User: What is the target, and where does the binder sit on it? The target sequence is: MWCDVLAIEELPQGHQRCRNVNGRKLLLLHTEKGLYALENRCPHADFPLYGGRVEANAIRCPSHGARFNLDDGEPLQSSHIGPAKTYPVMRRDGRVLVQIDEDTSGSTEW

The starting binder, a 93-residue minibinder, is: SEAERLRKELEKIAKKYFPEDVQMLVEWVIFVAEQFEKEGEKLLKYALKKLKKYKKALKKAKKEGKSAAEVFKILQKLSKELADAAEDVLINQ

The two are predicted to dock like this:
Amino acid sequence: MWCDVLAIEELPQGHQRCRNVNGRKLLLLHTEKGLYALENRCPHADFPLYGGRVEANAIRCPSHGARFNLDDGEPLQSSHIGPAKTYPVMRRDGRVLVQIDEDTSGSTEW
Amino acid sequence: SEAERLRKELEKIAKKYFPEDVQMLVEWVIFVAEQFEKEGEKLLKYALKKLKKYKKALKKAKKEGKSAAEVFKILQKLSKELADAAEDVLINQ
Repeated sequence: MWCDVLAIEELPQGHQRCRNVNGRKLLLLHTEKGLYALENRCPHADFPLYGGRVEANAIRCPSHGARFNLDDGEPLQSSHIGPAKTYPVMRRDGRVLVQIDEDTSGSTEW
Repeated sequence: SEAERLRKELEKIAKKYFPEDVQMLVEWVIFVAEQFEKEGEKLLKYALKKLKKYKKALKKAKKEGKSAAEVFKILQKLSKELADAAEDVLINQ
């Protein structure tokens, strides 16, 4: 399900915004490469990703510095850290839309 | 302002005496404190309290010669308290 999250004007390039959408805490990012959405929680440290340094294609957790790829959430440095949860994003009619599964535990493909 | 002076002092201490991972956590606490200031006087006072705790922890660690890893663990504890308090602020932006 595609959820309308914010106006693009609320998310200038280089900025981060938090939104609660259907009980999910999202972090929205606008980088020089595009728009991204992640769960606002580092999978390693139980710590928000909001305020983490963004370098090209990754966000760095503020608590311990682990980096997660913005496209797929995969950690860049350690195999025992689980991936950050990412969500598909699109821009339509001046709005930022995020695709959220109806199952709060995450999506399952058959 | 007192908040701005504390933020600048913390940044100087972290850059001068501590490695990148400590500096990043200090940058984060500064960023969150700035968001708290936007929300009003109550949260500003809380942010100032936390900035002062960070400053005391960094100065004590430098004085006692603690390792970067020890300093990082101390700051992670303080940062978890701030992160828990910030959750409502971050959602309501």

Model: The target is a Rieske (2Fe-2S) protein from Gammaproteobacteria, possibly just one domain of it. The site is mostly strands and loops, faced by the binder's second and fourth helices. Every structure here is computed, and every effect on binding is predicted by scoring those models, not measured.

User: With the starting binder as the reference, what does Met24 to Ala do? The methionine rests against the target's Arg60 and Gly65.

Model: The variant ranks about the same, so the reference stays. Alanine makes no stable contact, suggesting that the methionine adds little in this pose.

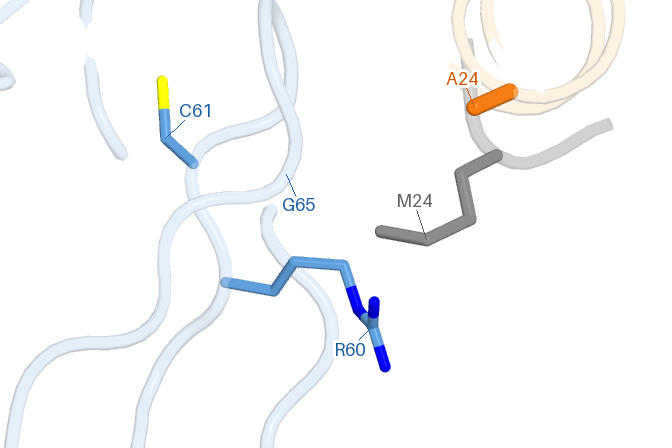
Met24 to Ala near target Arg60, Cys61 and Gly65, with the old side chain gray, the new one orange and target residues blue. In every panel, a dashed line is a polar contact in that particular model; the description keeps to bonds found in a majority of the models.

User: And Trp28 to Thr? The tryptophan lies against target Phe47, Gly51 and Pro62 and hydrogen-bonds to the backbone of Tyr50.

Model: The modelled interaction gets weaker, with no reliable pose. Threonine is probably too small to cover this largely nonpolar patch.

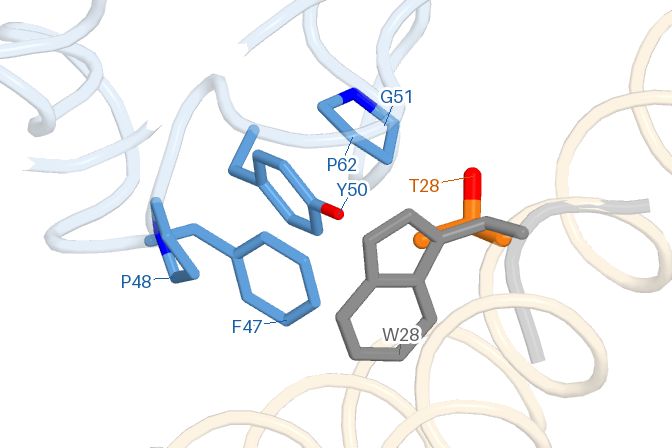
Trp28 to Thr, overlaid on the reference pose, with target Phe47, Pro48, Tyr50, Gly51 and Pro62.

User: What about Trp28 to Phe?

Model: It ties by the score and is not kept. Phenylalanine touches only Gly51 and Pro62, while binder Phe31 gains target Gln16 and binder Glu87 stops packing against Lys25. An aromatic ring seems to matter more than the hydrogen bond.

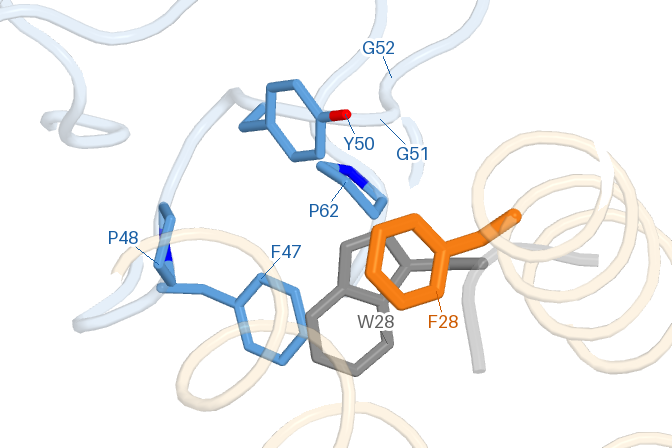
Trp28 to Phe with target Phe47, Pro48, Tyr50, Gly51, Gly52 and Pro62.

User: Binder Ile91 leans on target Asn20 and Lys25. How does Ile91 to Asp fare?

Model: It ranks worse, and its placement is uncertain. A short, charged side chain may be a poor substitute for isoleucine's nonpolar bulk.

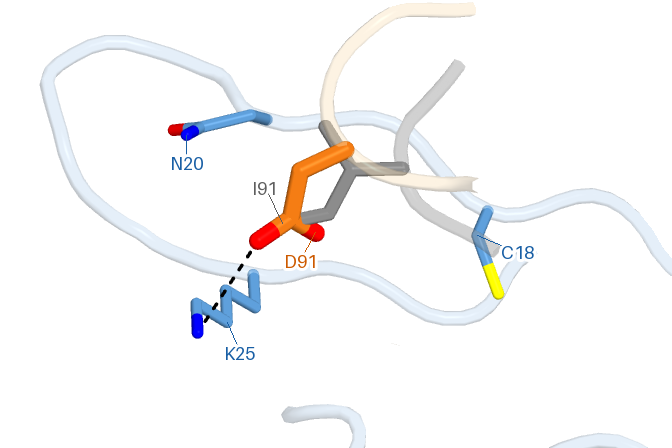
Ile91 to Asp with target Cys18, Asn20 and Lys25.

User: What of Phe72 to Ser, where the ring meets target Ser63 and His64?

Model: The ranking barely moves, and the reference stands. Serine has no lasting contact, and binder Gln76 loses its hydrogen bond to Ser63, so both interactions look dispensable.

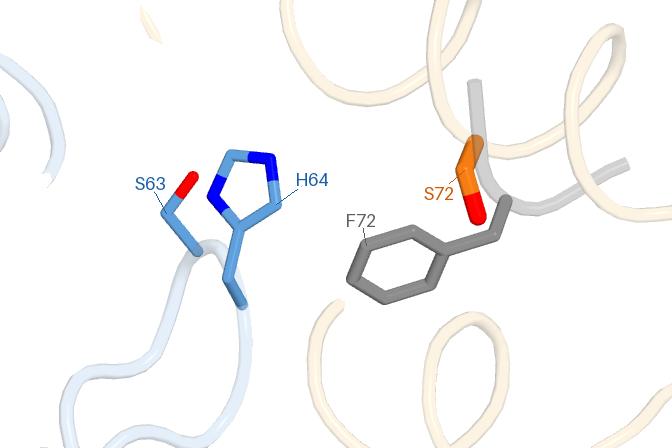
Phe72 to Ser with target Ser63 and His64.

User: And Lys80 to Ala? The lysine only grazes target Asp46 and Phe47.

Model: That variant is inferior by the score and lacks a dependable pose. Such light contacts hardly explain it, though the positive charge may complement Asp46.

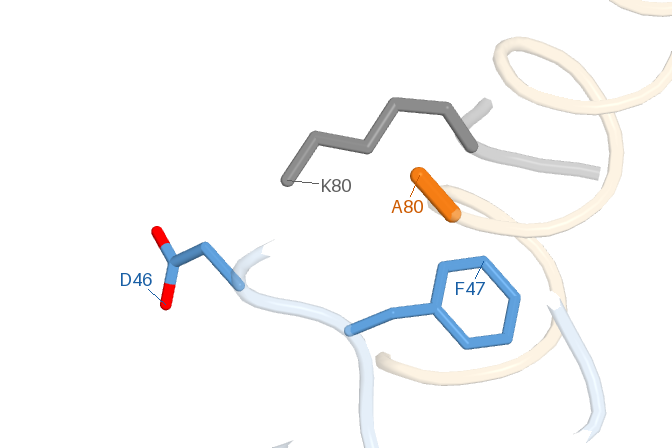
Lys80 to Ala with target Asp46 and Phe47.

User: What does Phe72 to Lys do at the contact with Ser63 and His64?

Model: The modelled interaction gets much stronger, and this becomes the reference. Lysine has no steady partner, but the pose shifts: binder Met24 reaches Ser63, Leu25 reaches Phe47 and Trp28 reaches Pro48. Met24 leaves Arg60, and the Glu27 salt bridge to Arg53 and the Gln76 bond to Ser63 disappear. The gain plausibly comes from reseating the second helix. Since serine made no difference, removing the ring is not enough to explain it.

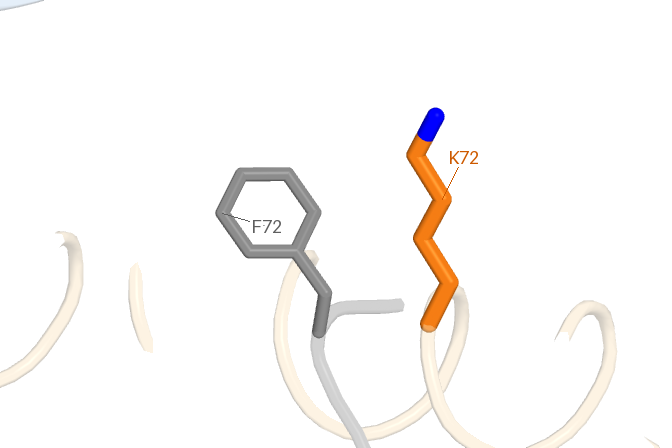
Phe72 to Lys, with the earlier binder overlaid on the variant's pose and no target residue close enough to draw.

User: Binder Gln35 lies against target Tyr50 and hydrogen-bonds to it. What happens with Gln35 to His?

Model: It ranks far worse. Histidine loses hold of Tyr50, and a new salt bridge from binder Asp88 to target Lys25 does not compensate. The stiff ring probably cannot match glutamine's geometry.

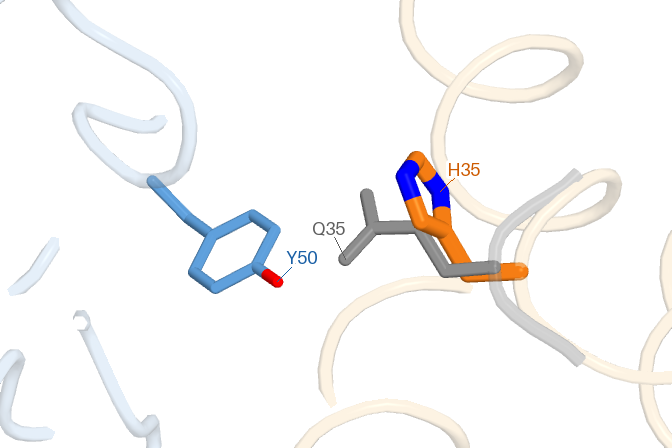
Gln35 to His with target Tyr50.

User: And Leu90 to Val? The leucine nestles against target Cys18 and Tyr50.

Model: This is far inferior by the score, with no trustworthy pose. Valine is also hydrophobic, but it is shorter and less suited to helices, so it may fail to reach both partners.

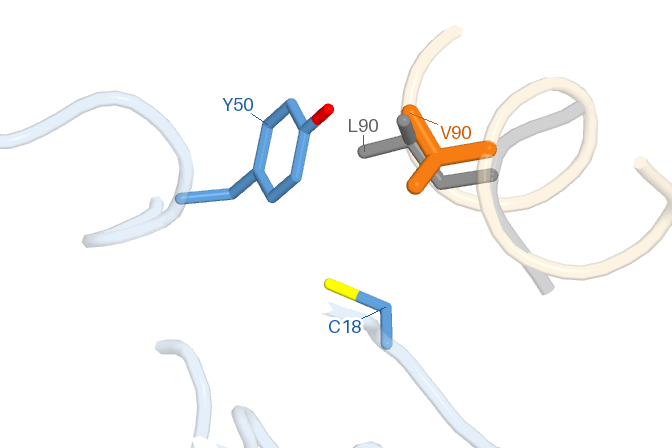
Leu90 to Val with target Cys18 and Tyr50.

User: What about Glu87 to Gln? The glutamate forms salt bridges with target Lys25 and Arg41 and a hydrogen bond with Asn40.

Model: It ranks better and becomes the reference. Glutamine only brushes Lys25, Asn40 and Pro48, and binder Ile91 comes away from Asn20 and Lys25. The contacts do not explain the gain, though a neutral amide may cost less to draw out of water.

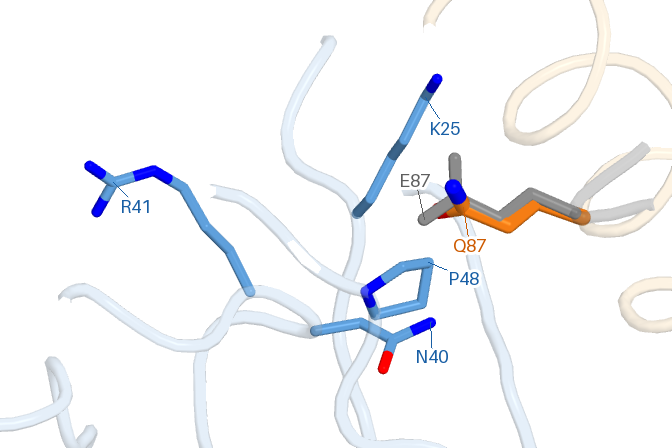
Glu87 to Gln with target Lys25, Asn40, Arg41 and Pro48.

User: How does Gln35 to Arg affect the pairing with Tyr50?

Model: The modelled interaction weakens. Yet arginine keeps both the packing and the hydrogen bond, while binder Gln87 engages Lys25 and Asn40 and Ile91 regains Asn20. Its length or charge may be the cost, but the contacts do not show why.

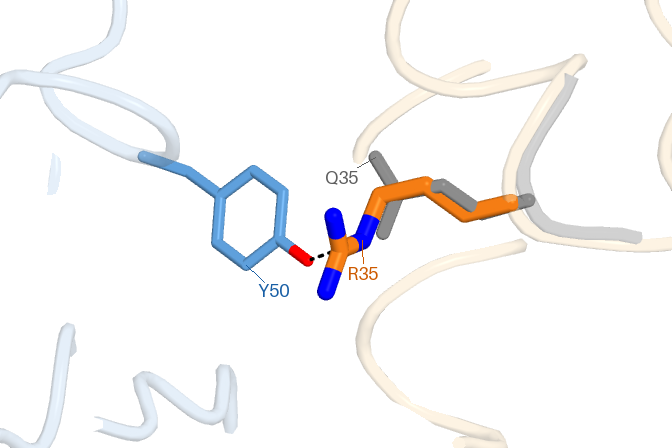
Gln35 to Arg with target Tyr50.

User: And Gln35 to Tyr?

Model: By the score it is much inferior, and no pose is convincing. As with histidine, a rigid ring seems to fit poorly beside Tyr50.

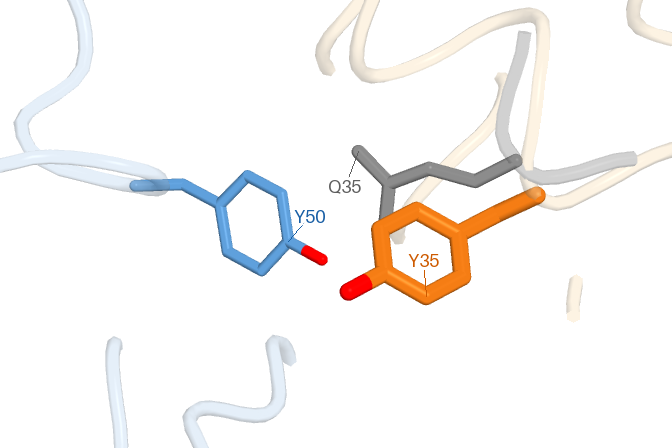
Gln35 to Tyr with target Tyr50.

User: Binder Ser79 has no stable target contact in the reference. What does Ser79 to Lys do?

Model: The modelled interaction strengthens, making this the reference. Lysine has no stable contact either, but binder Leu25 gains Pro48, and Gln87 bonds to Asn20 and packs against Lys25. The effect looks indirect, perhaps because lysine favors a helix more than serine does.

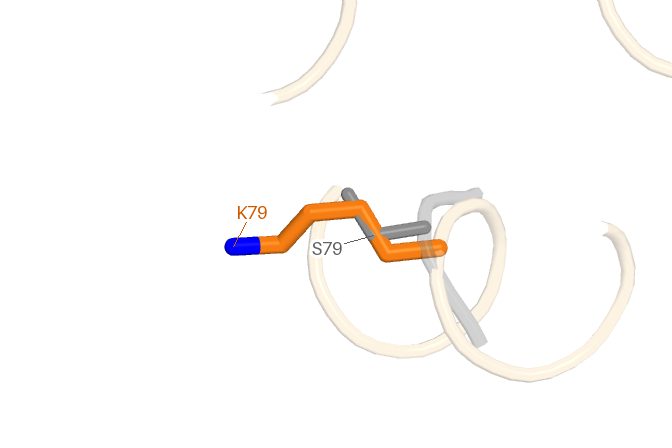
Ser79 to Lys, with no target residue close enough to draw.

User: Binder Gln87 now touches target Cys18 and Lys25 and hydrogen-bonds to Asn20 and Asn40. What about Gln87 to Glu?

Model: The reversal ranks worse. Glutamate restores the Lys25 salt bridge and keeps Asn40, but loses Cys18 and Asn20. Nearby, binder Gln93 trades its bond to Tyr50 for one to Arg17, and Ile91 gives up a backbone bond to Arg19 while gaining Asn20. This polar cluster appears to prefer an amide, which can both donate and accept hydrogen bonds.

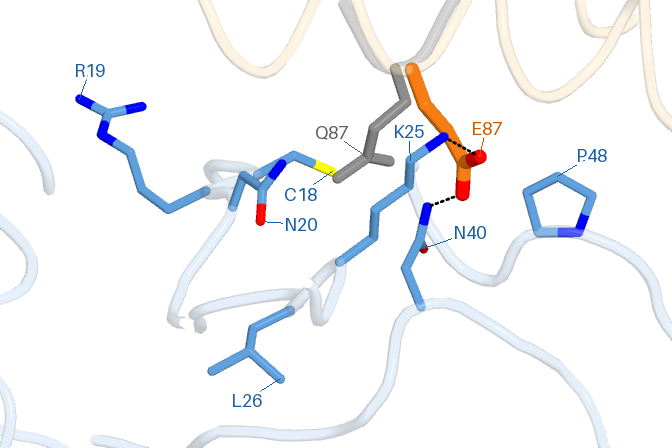
Gln87 to Glu with target Cys18, Arg19, Asn20, Lys25, Leu26, Asn40 and Pro48.

User: And Met24 to Tyr? The methionine now lies against target Phe47, Ser63 and His64.

Model: The variant is inferior by the score. Tyrosine keeps Phe47 and His64 but loses Ser63, perhaps adapting less well than a flexible chain. Alanine was tolerated, although in the earlier pose.

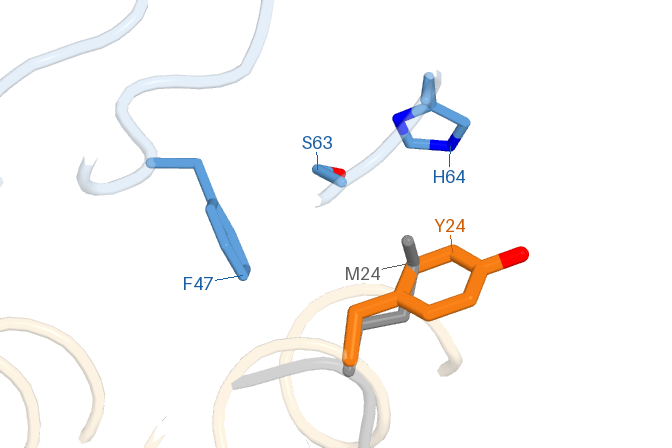
Met24 to Tyr with target Phe47, Ser63 and His64.

User: What does Gln87 to Asn do in the cluster around Asn20?

Model: It ranks about level, so glutamine stays. Asparagine keeps Asn20 and Lys25 without Cys18 or Asn40, suggesting that the neutral amide counts for more than its reach.

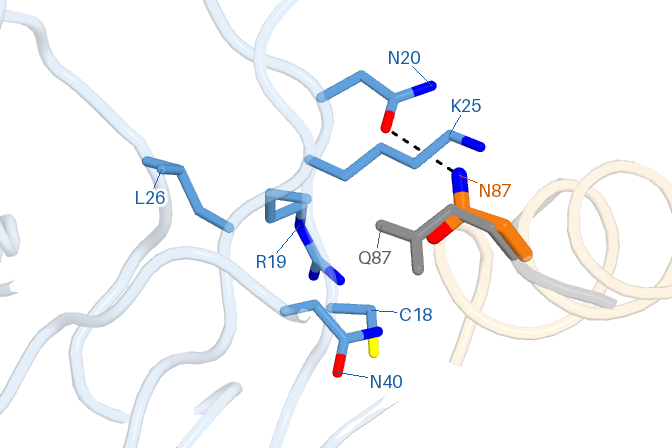
Gln87 to Asn with target Cys18, Arg19, Asn20, Lys25, Leu26 and Asn40.

User: How about Leu90 to Ser, against Cys18 and Tyr50?

Model: The modelled interaction gets far weaker, and the pose is unresolved. Together with valine, this suggests that the spot needs leucine's length as well as its nonpolar surface.

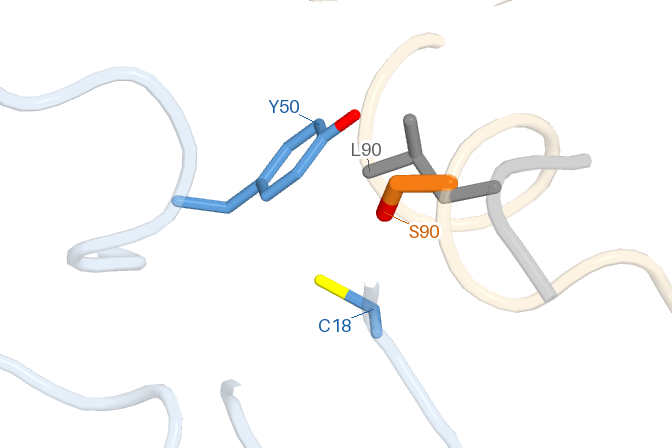
Leu90 to Ser with target Cys18 and Tyr50.

User: And Gln35 to Ser, opposite Tyr50?

Model: It ranks worse. Serine can hydrogen-bond, but it makes no lasting contact here, probably because it is too short.

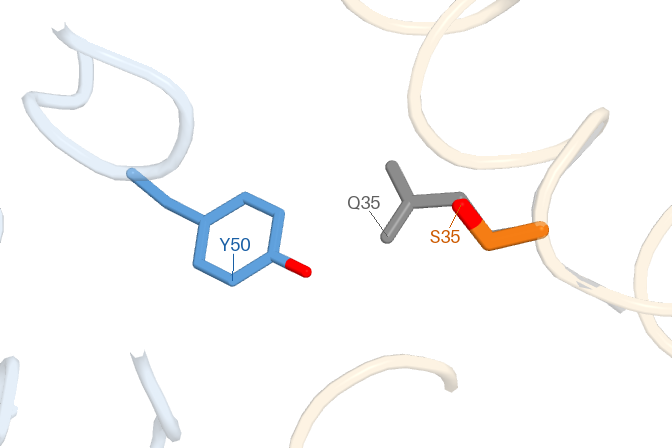
Gln35 to Ser with target Tyr50.

User: Binder Ile91 now rests on target Arg19, with a backbone hydrogen bond to it. What does Ile91 to Asp do in this setting?

Model: It is again inferior by the score. Aspartate keeps both Arg19 contacts, but binder Gln87 loses its bond to Asn20 and Gln93 its bond to Tyr50. The charge may unsettle the neighboring hydrogen bonds.

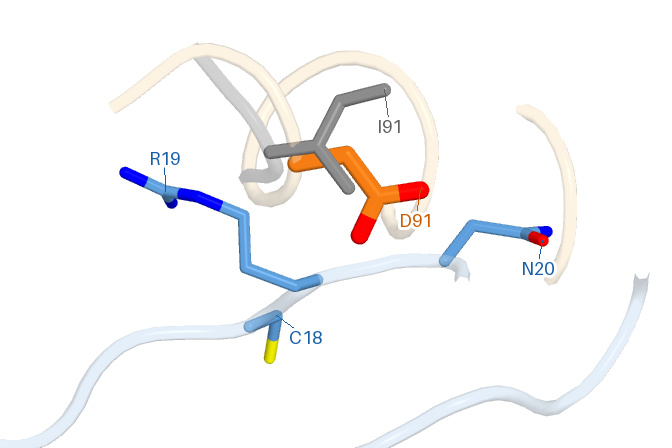
Ile91 to Asp with target Cys18, Arg19 and Asn20.

User: Which design is best overall?

Model: The one carrying Phe72 to Lys, Glu87 to Gln and Ser79 to Lys. It ranks far better than the start, and its predicted interface is confident. Its sequence is: SEAERLRKELEKIAKKYFPEDVQMLVEWVIFVAEQFEKEGEKLLKYALKKLKKYKKALKKAKKEGKSAAEVKKILQKLKKELADAAQDVLINQ

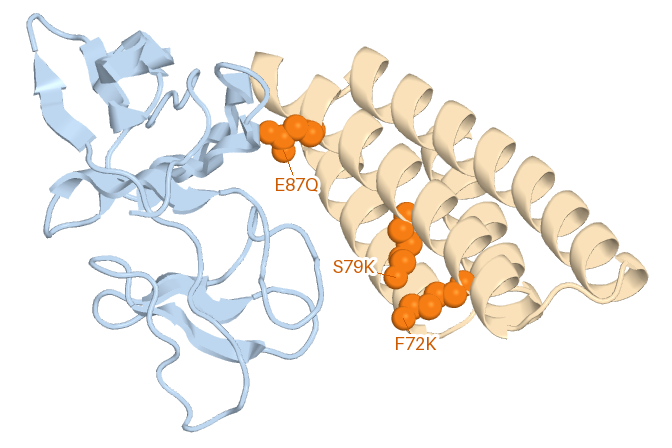
The final complex, with the target pale blue, the binder pale orange and side chains that differ from the start as orange spheres.

User: So what does this target want from a binder?

Model: The predictions favor nonpolar cover for the target's Phe47, Pro48, Tyr50 and Pro62, centered on an aromatic residue at binder position 28 and supported by Met24, Leu25, Phe31 and Val32. Target Tyr50 is a hub, best served by binder Gln35 for hydrogen bonding and by Leu90, which also reaches Cys18.

Near target Asn20 and Lys25, they favor a neutral amide at binder position 87 and isoleucine over aspartate at 91, while binder Asp84 supplies a salt bridge to Lys25. Lysines at 72 and 79 seem to help indirectly, and lysine outranks alanine at 80.

They disfavor threonine at 28, tyrosine at 24, shorter side chains at 90, and rings, arginine or serine at 35. Glutamate at 87 is also best avoided, even though it forms a salt bridge.